# A nanobody against a ribosome hibernation promoting factor

The starting design was a nanobody of 118 residues that lay against the helical face of its target, the ribosome hibernation promoting factor from Phycisphaerales. All structures and binding effects described here were inferred by computation rather than observed.

Target sequence: MQIQVNPGDVDHSDAIETFVEEQVTHALRHHAEQVTRVEVHLRDMNGPKSGKDKRCMIEVRLAGHDPIAVEEDATSLYDAITKAAGKLQRAVQRKIERHEAHKSTP

Starting nanobody: EVQLVESGGGLVQPGGSLRLSCAASGYTGTFDMTGWYRQAPGKGREFVAAIIDDGSTPYADSVKGRFTISRDNSKNTVYLQMNSLRAEDTAVYYCAAVIIGYTITDYWGQGTQVTVSS

Backbone model:
């Protein structure tokens, strides 16, 4: 699977990009053969001082399915990444299960 | 002027243990992340473990249960205790520290070789 990390208005960080790749790879481990492309977008939104001003958005392209996108806002970029990856895992699982259930119904 | 100095690498037999150290100097604040990455010959660099400023310690799946990251704030040093070492753990291990402010700045050590071989 190909993972592209786009830092957006967040400066490039090899450490953060490598962490993102680990989190996404883990989240998609059970469906890796169906994943053709992953795009990750990071953003610092300059929100309220005590608010959630870091965003991680992940878009996944699955063979035979419409793309899936999830996003998560948090006060820490690492927390936004971790939570977005978890949301992605559930969303991909749900989409594939729904498709397989439809095809398998006699 | 931030410097990271790794130590503790070496040659070890399968099943053995090593402890890596990463001493930081030239920074008086708190890093948003300090952690370990590794790169085996012919492969890309991969994440191993980190300490994040909220106290959480994420680990790569491949090292969970075998590696432990810790910090000694009095020495401004982060450690990676590596137990039950396997041949696939052979790599150059890099310490990295990240400061997230208006911009993001990564600092990397020079790397320390870990070789797991009979």
């Amino acid at each position: 699977m190909q993972i592209q990390v786009n830092p957006g208005d967040v400066d490039h960080s090899d450490a953060i990009e490598t962490f993102v790749e680990e989190q996404v790879t883990h989240a998609l481990r059970h469906h890796a053969e169906q994943v053709t492309r992953v795009e990750v977008h990071l953003r610092d939104m300059n929100g309220p001082k005590s608010g959630k001003d870091k965003r991680c958005m992940i878009e996944v392209r699955l063979a035979g399915h419409d793309p899936i996108a999830v996003e998560e806002d948090a006060t820490s970029l690492y927390d936004a990444i971790t939570k977005a990856a978890g949301k992605l895992q559930r969303a991909v699982q749900r989409k594939i299960e729904r498709h397989e259930a439809h095809k398998s119904t006699p | 002027e931030v410097q990271l100095v790794e130590s503790g690498g070496g040659l070890v037999q399968p099943g053995g243990s090593l402890r890596l150290s990463c001493a930081a100097s030239g920074y008086t604040g708190t890093f948003d992340m300090t952690g370990w990455y590794r790169q085996a010959p012919g492969k890309g660099r991969e994440f191993v473990a980190a300490i994040i400023d909220d106290g959480s310690t994420p680990y790569a799946d491949s090292v969970k249960g075998r590696f432990t990251i810790s910090r000694d704030n009095s020495k401004n040093t982060v450690y990676l205790q590596m137990n039950s070492l396997r041949a696939e753990d052979t790599a150059v291990y890099y310490c990295a520290a990240v400061i997230i402010g208006y911009t993001i700045t990564d600092y990397w050590g020079q790397g320390t070789q870990v070789t797991v071989s009979s």

Residues are numbered sequentially along each chain, without an antibody numbering scheme. The nanobody's framework covered one target helix: Tyr37 and Trp108 lay over Asp14, Ala15 and Thr18, Phe47 met Phe19 and Glu22, and Asp61 hydrogen-bonded to His26. From CDR2, Pro58 touched the target's Phe19, while Ile52 joined Met33 of CDR1 against Tyr78 on a second target helix. In CDR3, Thr103, Ile104 and Asp106 engaged the target stretch from Val10 to Ile16.

Each mutant was compared with the parent sequence, meaning the best design up to that point.

## CDR3 at the start of the target helix

What Asp106→Pro did, in the prediction, was greatly reduce binding. The binder's aspartate had packed against the target's Ser13 and hydrogen-bonded both to it and to the backbone of Asp14 and Ala15. These last two residues begin a helix, where exposed backbone NH groups suit a carboxylate. Proline cannot supply those side-chain bonds, which may explain why the mutant had no reliable pose.

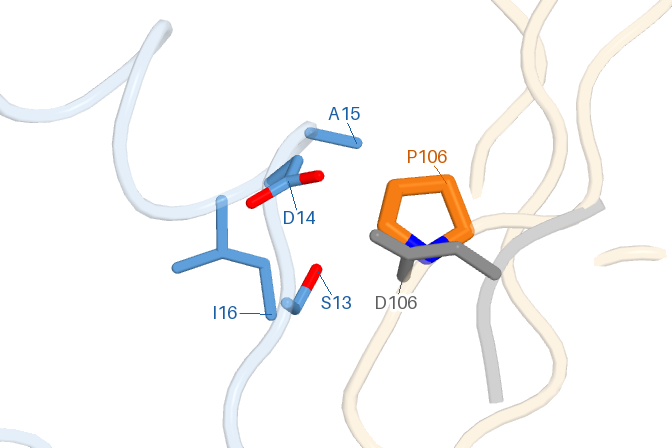
Asp106→Pro laid onto the parent's pose near target Ser13, Asp14 and Ala15, with the old side chain gray, the new one orange and target residues blue. In every panel, a dashed line is a polar contact in that particular model; the text counts only contacts that most of the models share.

If Asp106→Tyr were made, the calculation suggested, binding would be severely compromised. Again the complex could not be modelled with confidence. Tyrosine can form hydrogen bonds, but its single hydroxyl sits beyond a bulky ring and was probably a poor substitute for a compact, charged group. Asp106 stayed.

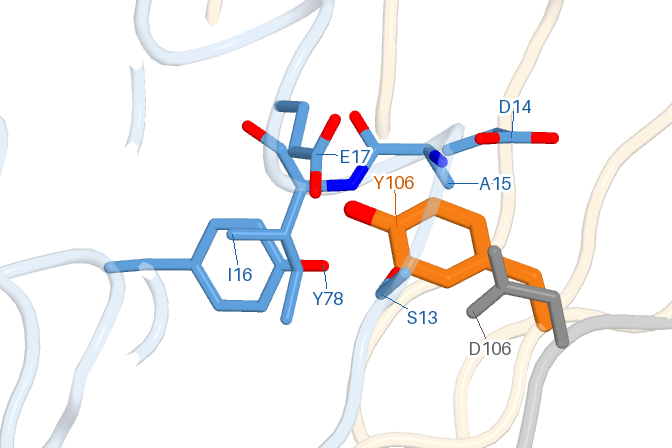
Asp106→Tyr laid onto the parent's pose beside target Ser13, Asp14, Ala15 and Ile16.

## Around the target's Leu77 and Tyr78

Ile100→Val, applied to CDR3, yielded a binder predicted to be about equivalent to the parent sequence. Isoleucine had only grazed the target's Ile16 and Leu77, and valine made similarly faint contact with Lys54 and Tyr78. In this arrangement there was apparently little packing to lose, and the mutation was not adopted.

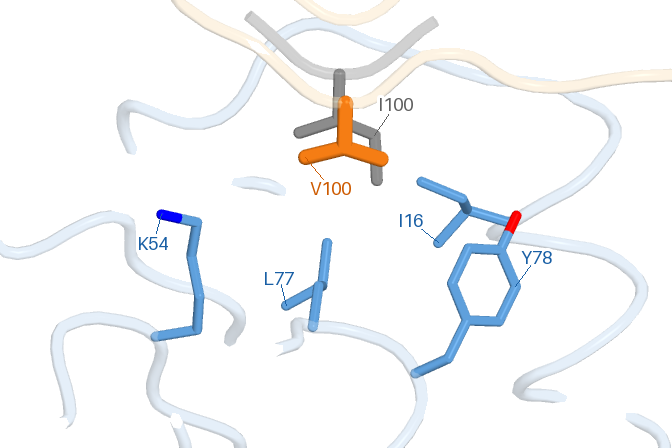
Ile100→Val with target Ile16, Lys54, Leu77 and Tyr78.

Taken on its own, Met33→Phe appeared roughly neutral for computed binding. The new CDR1 ring kept methionine's contact with the target's Tyr78 and also reached Phe19, while the backbone of the binder's Asp61 gained a hydrogen bond to Glu22. The aromatic patch accommodated another ring without rewarding it, so Met33 remained.

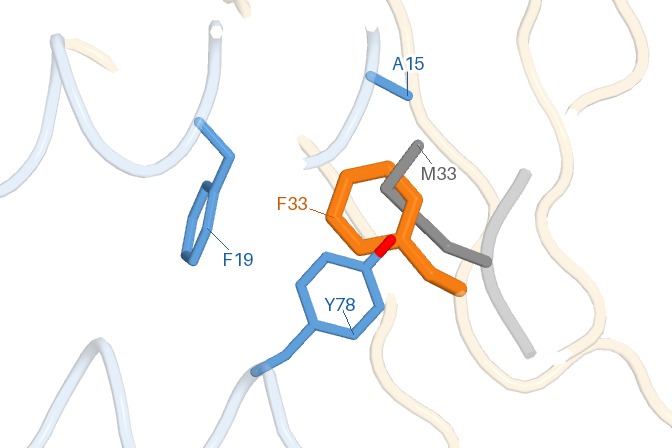
Met33→Phe beside target Ala15, Phe19 and Tyr78.

What Ile100→Met did was leave predicted binding much as it had been. The longer, flexible side chain packed against the target's Ile16, Leu77 and Tyr78, and the Asp61 backbone bond to Glu22 appeared again. The cost of ordering a methionine may have offset the added contact. The parent sequence was unchanged.

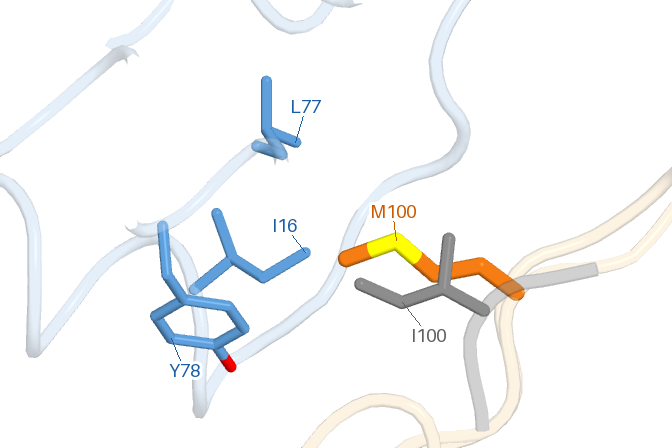
Ile100→Met among target Ile16, Leu77 and Tyr78.

If Gly101→Ser were made, binding was expected to be essentially untouched. Neither residue made a lasting contact with the target from this CDR3 position. Elsewhere, the binder's Ala60 and the backbone of Asp61 engaged Glu22, while Thr103 left Asp11. These shifts brought no net advantage, and glycine was kept.

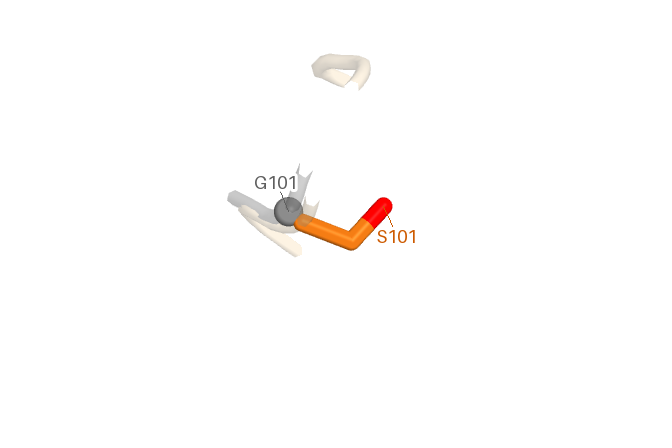
Gly101→Ser, with no target residue near enough to be drawn.

Ile52→Val, applied to CDR2, gave a binder computed to be on a par with the parent sequence. Valine still rested against the target's Tyr78, and the binder's Ile100 now packed against Leu77. One methyl group seemed dispensable in this setting, but removing it offered no gain, and the starting design remained the parent sequence.

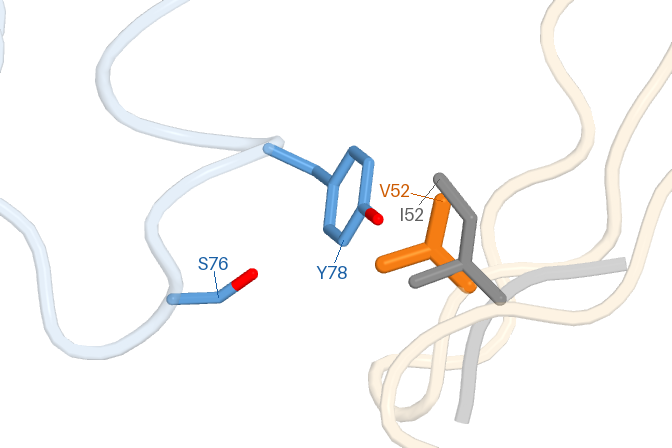
Ile52→Val next to target Ser76 and Tyr78.

## CDR3 beside the target loop

Taken on its own, Ile104→Asn appeared to favor binding in the model. Isoleucine had lain against the target's Val10, Asp11 and Ile16, whereas asparagine made no persistent contact. Meanwhile the binder's Ile100 settled against Ile16 and Leu77. One plausible reading is that a polar residue, comfortable in solvent, freed CDR3 to place Ile100 better. Giving up a contact can thus improve a design, and this mutant became the parent sequence.

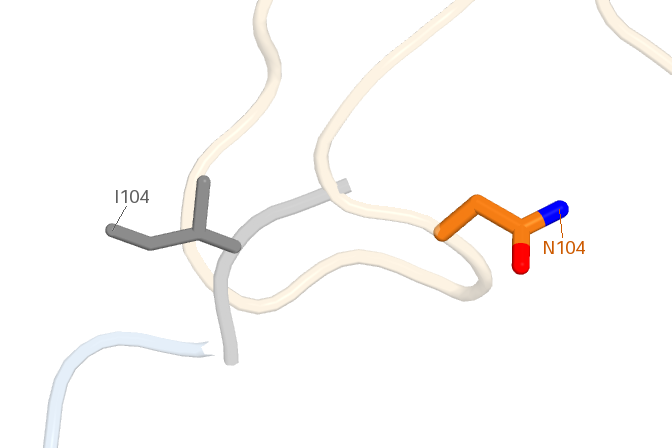
Ile104→Asn, with the earlier binder laid onto the new pose and no target residue close enough to show.

## CDR2 across the two helices

What Pro58→Phe did was greatly boost predicted binding. Proline had touched only the target's Phe19, but phenylalanine spanned both helices, contacting Phe19, Tyr78, Asp79 and Thr82. Its broad, nonpolar ring probably filled space that proline had left open.

The surrounding interface changed too. The binder's Tyr37 gained a hydrogen bond to Tyr78, Ala50 packed against that same ring, and Ala60 met Glu22. The hydrogen bond from Asp61 to His26 and the contact of Ile100 with Ile16 were lost. The new parent sequence carried both Asn104 and Phe58.

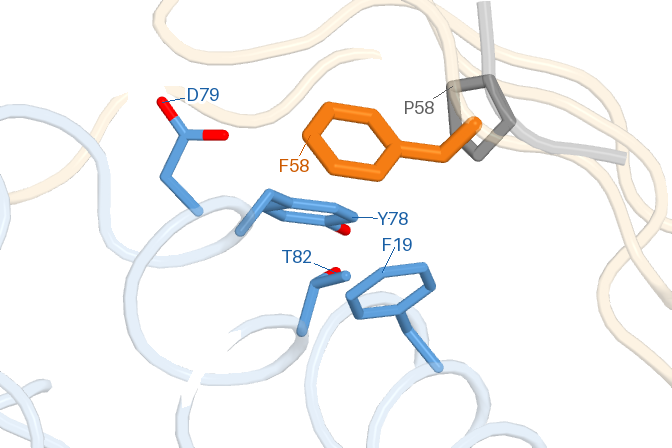
Pro58→Phe with target Phe19, Tyr78, Asp79 and Thr82.

If Phe58→His were made, the model indicated, binding would suffer badly. Histidine still packed against the target's Phe19, Tyr78 and Thr82, and even formed hydrogen bonds to Asp79 and Thr82. The binder regained the Asp61 bond to His26 and the Ile100 contact with Ile16, but lost the contacts of Tyr37 and Ala50 with Tyr78 and of Thr105 with Ser13. The new hydrogen bonds probably did not repay the burial of a smaller, polar ring in an aromatic site. Phe58 was retained.

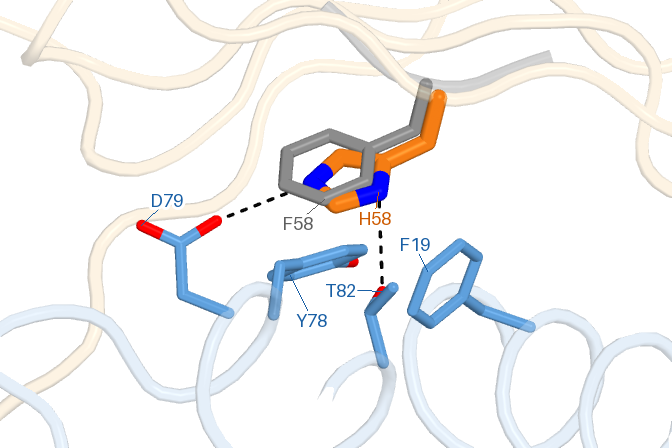
Phe58→His with target Phe19, Tyr78, Asp79 and Thr82.

Ile52→Val, applied to the parent sequence bearing Asn104 and Phe58, yielded a much looser binder in the prediction. Valine still touched the target's Tyr78 and no other contact changed, so the contacts did not explain the drop. The same mutation had been neutral in the starting design. Perhaps the more closely surrounded Tyr78 now demanded a more exact fit. Isoleucine stayed.

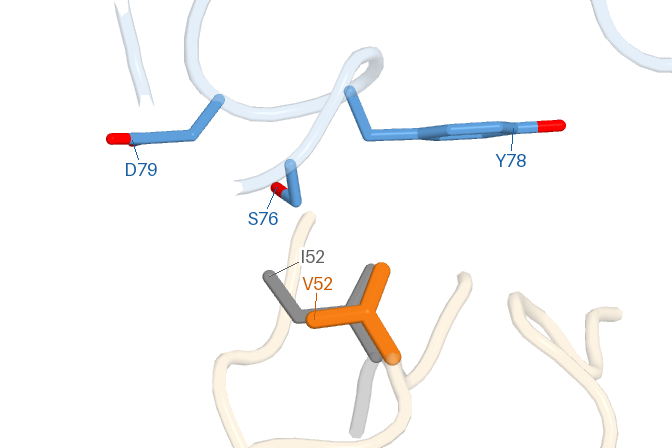
Ile52→Val near target Ser76, Tyr78 and Asp79.

Taken on its own, Ile52→Leu appeared to disfavor binding strongly in the calculation. Where isoleucine had packed against the target's Tyr78, the leucine mutant gave no dependable pose. The two residues have the same size but branch at different carbons, which suggested that shape mattered here as well as hydrophobicity. The mutation was discarded.

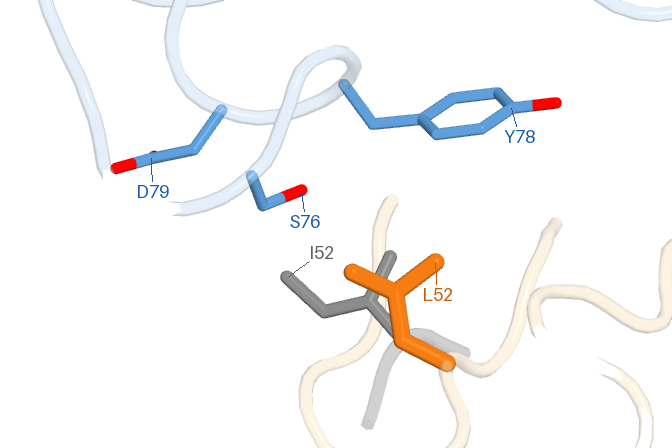
Ile52→Leu near target Ser76, Tyr78 and Asp79.

## CDR3 along Ser13, Ile16 and Leu77

What Thr105→Ile did was sharply reduce computed binding. The binder's threonine had packed against Ser13 in the target loop, but isoleucine found no stable contact. The binder's Tyr37 and Ala50 also lost their hold on Tyr78. New contacts from Ile100 to Ile16 and from Asn104 to Asp11, including a backbone hydrogen bond, did not compensate. Since isoleucine keeps threonine's branching, the extra bulk or missing hydroxyl was the likelier cause. Thr105 was kept.

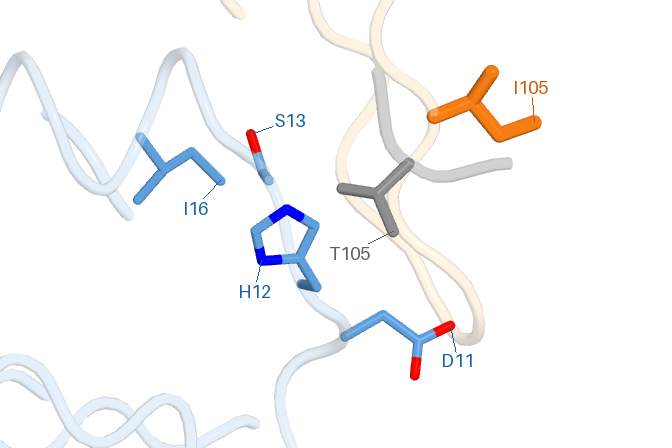
Thr105→Ile alongside target Asp11, His12, Ser13 and Ile16.

If Asp106→Glu were made, predicted binding would be heavily compromised despite the conserved charge. Glutamate maintained the contacts with the target's Ser13 and the backbone bond to Asp14, but lost the bond to Ala15 and brought its charge close to that of Asp14. The binder's Asn104 gained packing and hydrogen bonds with Asp11, while Ala50, Val98 and Thr105 lost contact with Tyr78, Ile16 and Ser13, respectively. Together with the proline and tyrosine mutants, this suggested that the site needed a carboxylate at aspartate's particular reach. Asp106 again stayed.

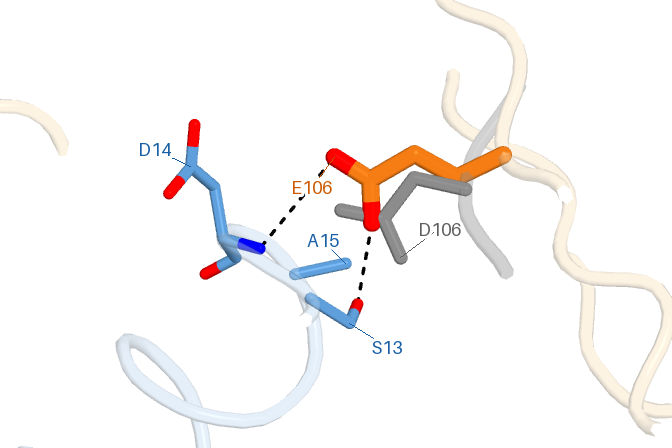
Asp106→Glu at target Ser13, Asp14 and Ala15.

Thr105→His, applied to the same parent sequence, yielded a binder expected to be far weaker. Like isoleucine, histidine lost the contact with the target's Ser13, and the binder's Tyr37 and Ala50 again disengaged from Tyr78. Polarity alone was therefore not enough. Both replacements were larger than threonine and may have shifted how the whole nanobody sat. This mutation was also dropped.

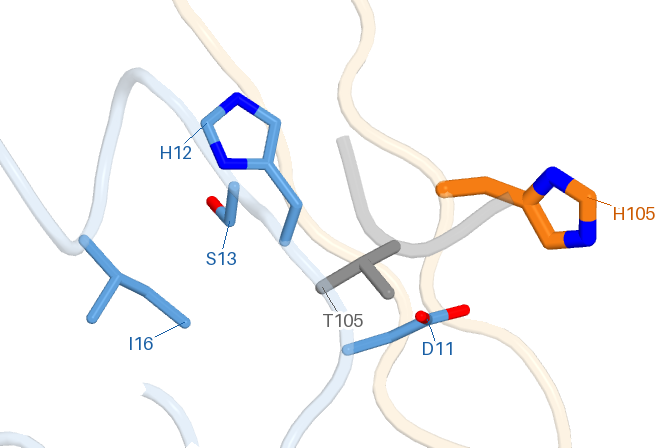
Thr105→His alongside target Asp11, His12, Ser13 and Ile16.

Taken on its own in this parent sequence, Ile100→Val appeared to weaken modelled binding greatly. Isoleucine now packed against the target's Leu77, whereas valine merely brushed Ile16, Lys54, Leu77 and Tyr78. The binder's Asn104 engaged Asp11, but Ala50 left Tyr78 and Thr105 left Ser13. The shortening had been harmless when Ile100 was scarcely in contact, and presumably became costly once there was packing to lose. Ile100 was retained.

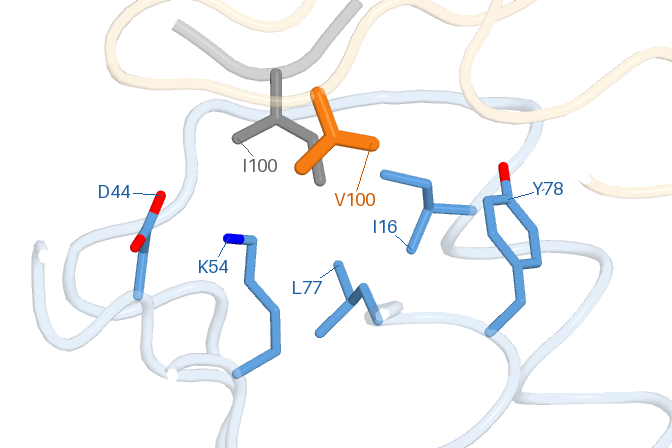
Ile100→Val with target Ile16, Asp44, Lys54, Leu77 and Tyr78.

## What the target wants from a binder

The best design was Ile104→Asn/Pro58→Phe. It had a confidently modelled interface and was predicted to bind far better than the starting design.

Final nanobody: EVQLVESGGGLVQPGGSLRLSCAASGYTGTFDMTGWYRQAPGKGREFVAAIIDDGSTFYADSVKGRFTISRDNSKNTVYLQMNSLRAEDTAVYYCAAVIIGYTNTDYWGQGTQVTVSS

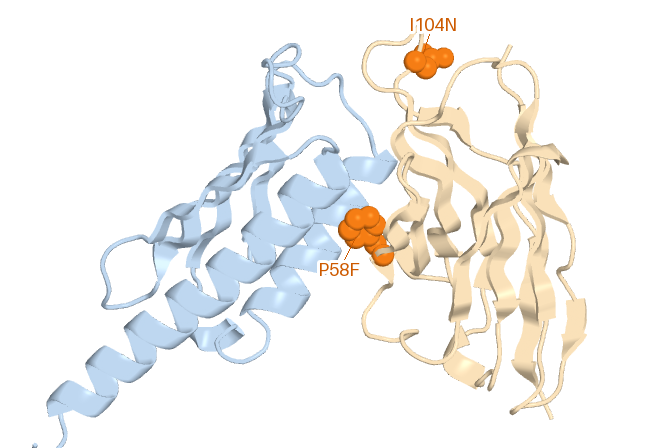
The whole final complex, with the target pale blue, the binder pale orange and the side chains at binder positions 58 and 104 as orange spheres.

The predictions favored a binder that held two regions of the target. One was the aromatic patch of Phe19 and Tyr78. It was best served by a large, nonpolar ring at binder position 58 and isoleucine at 52, with Met33, Tyr37 and Ala50 also surrounding Tyr78. The other was the helix start at Ser13, Asp14 and Ala15, which favored aspartate at binder position 106 and the small threonine at 105. Between these regions, isoleucine at 100 reached the target's Leu77, while position 104 did better with a polar asparagine that stayed off the target. The framework's Phe47, Ala60, Asp61 and Trp108 lined the helix, although they were never mutated.

The predictions argued against histidine or proline at binder position 58, bulkier residues at 105, and proline, tyrosine or even glutamate at 106. Once Asn104 and Phe58 were present, they also disfavored valine or leucine at 52 and valine at 100, so a mutation tolerated in one parent sequence could not be assumed safe in another. Extra hydrogen bonds to the target's Asp11 or Asp79 did not rescue mutants that loosened the packing around Tyr78.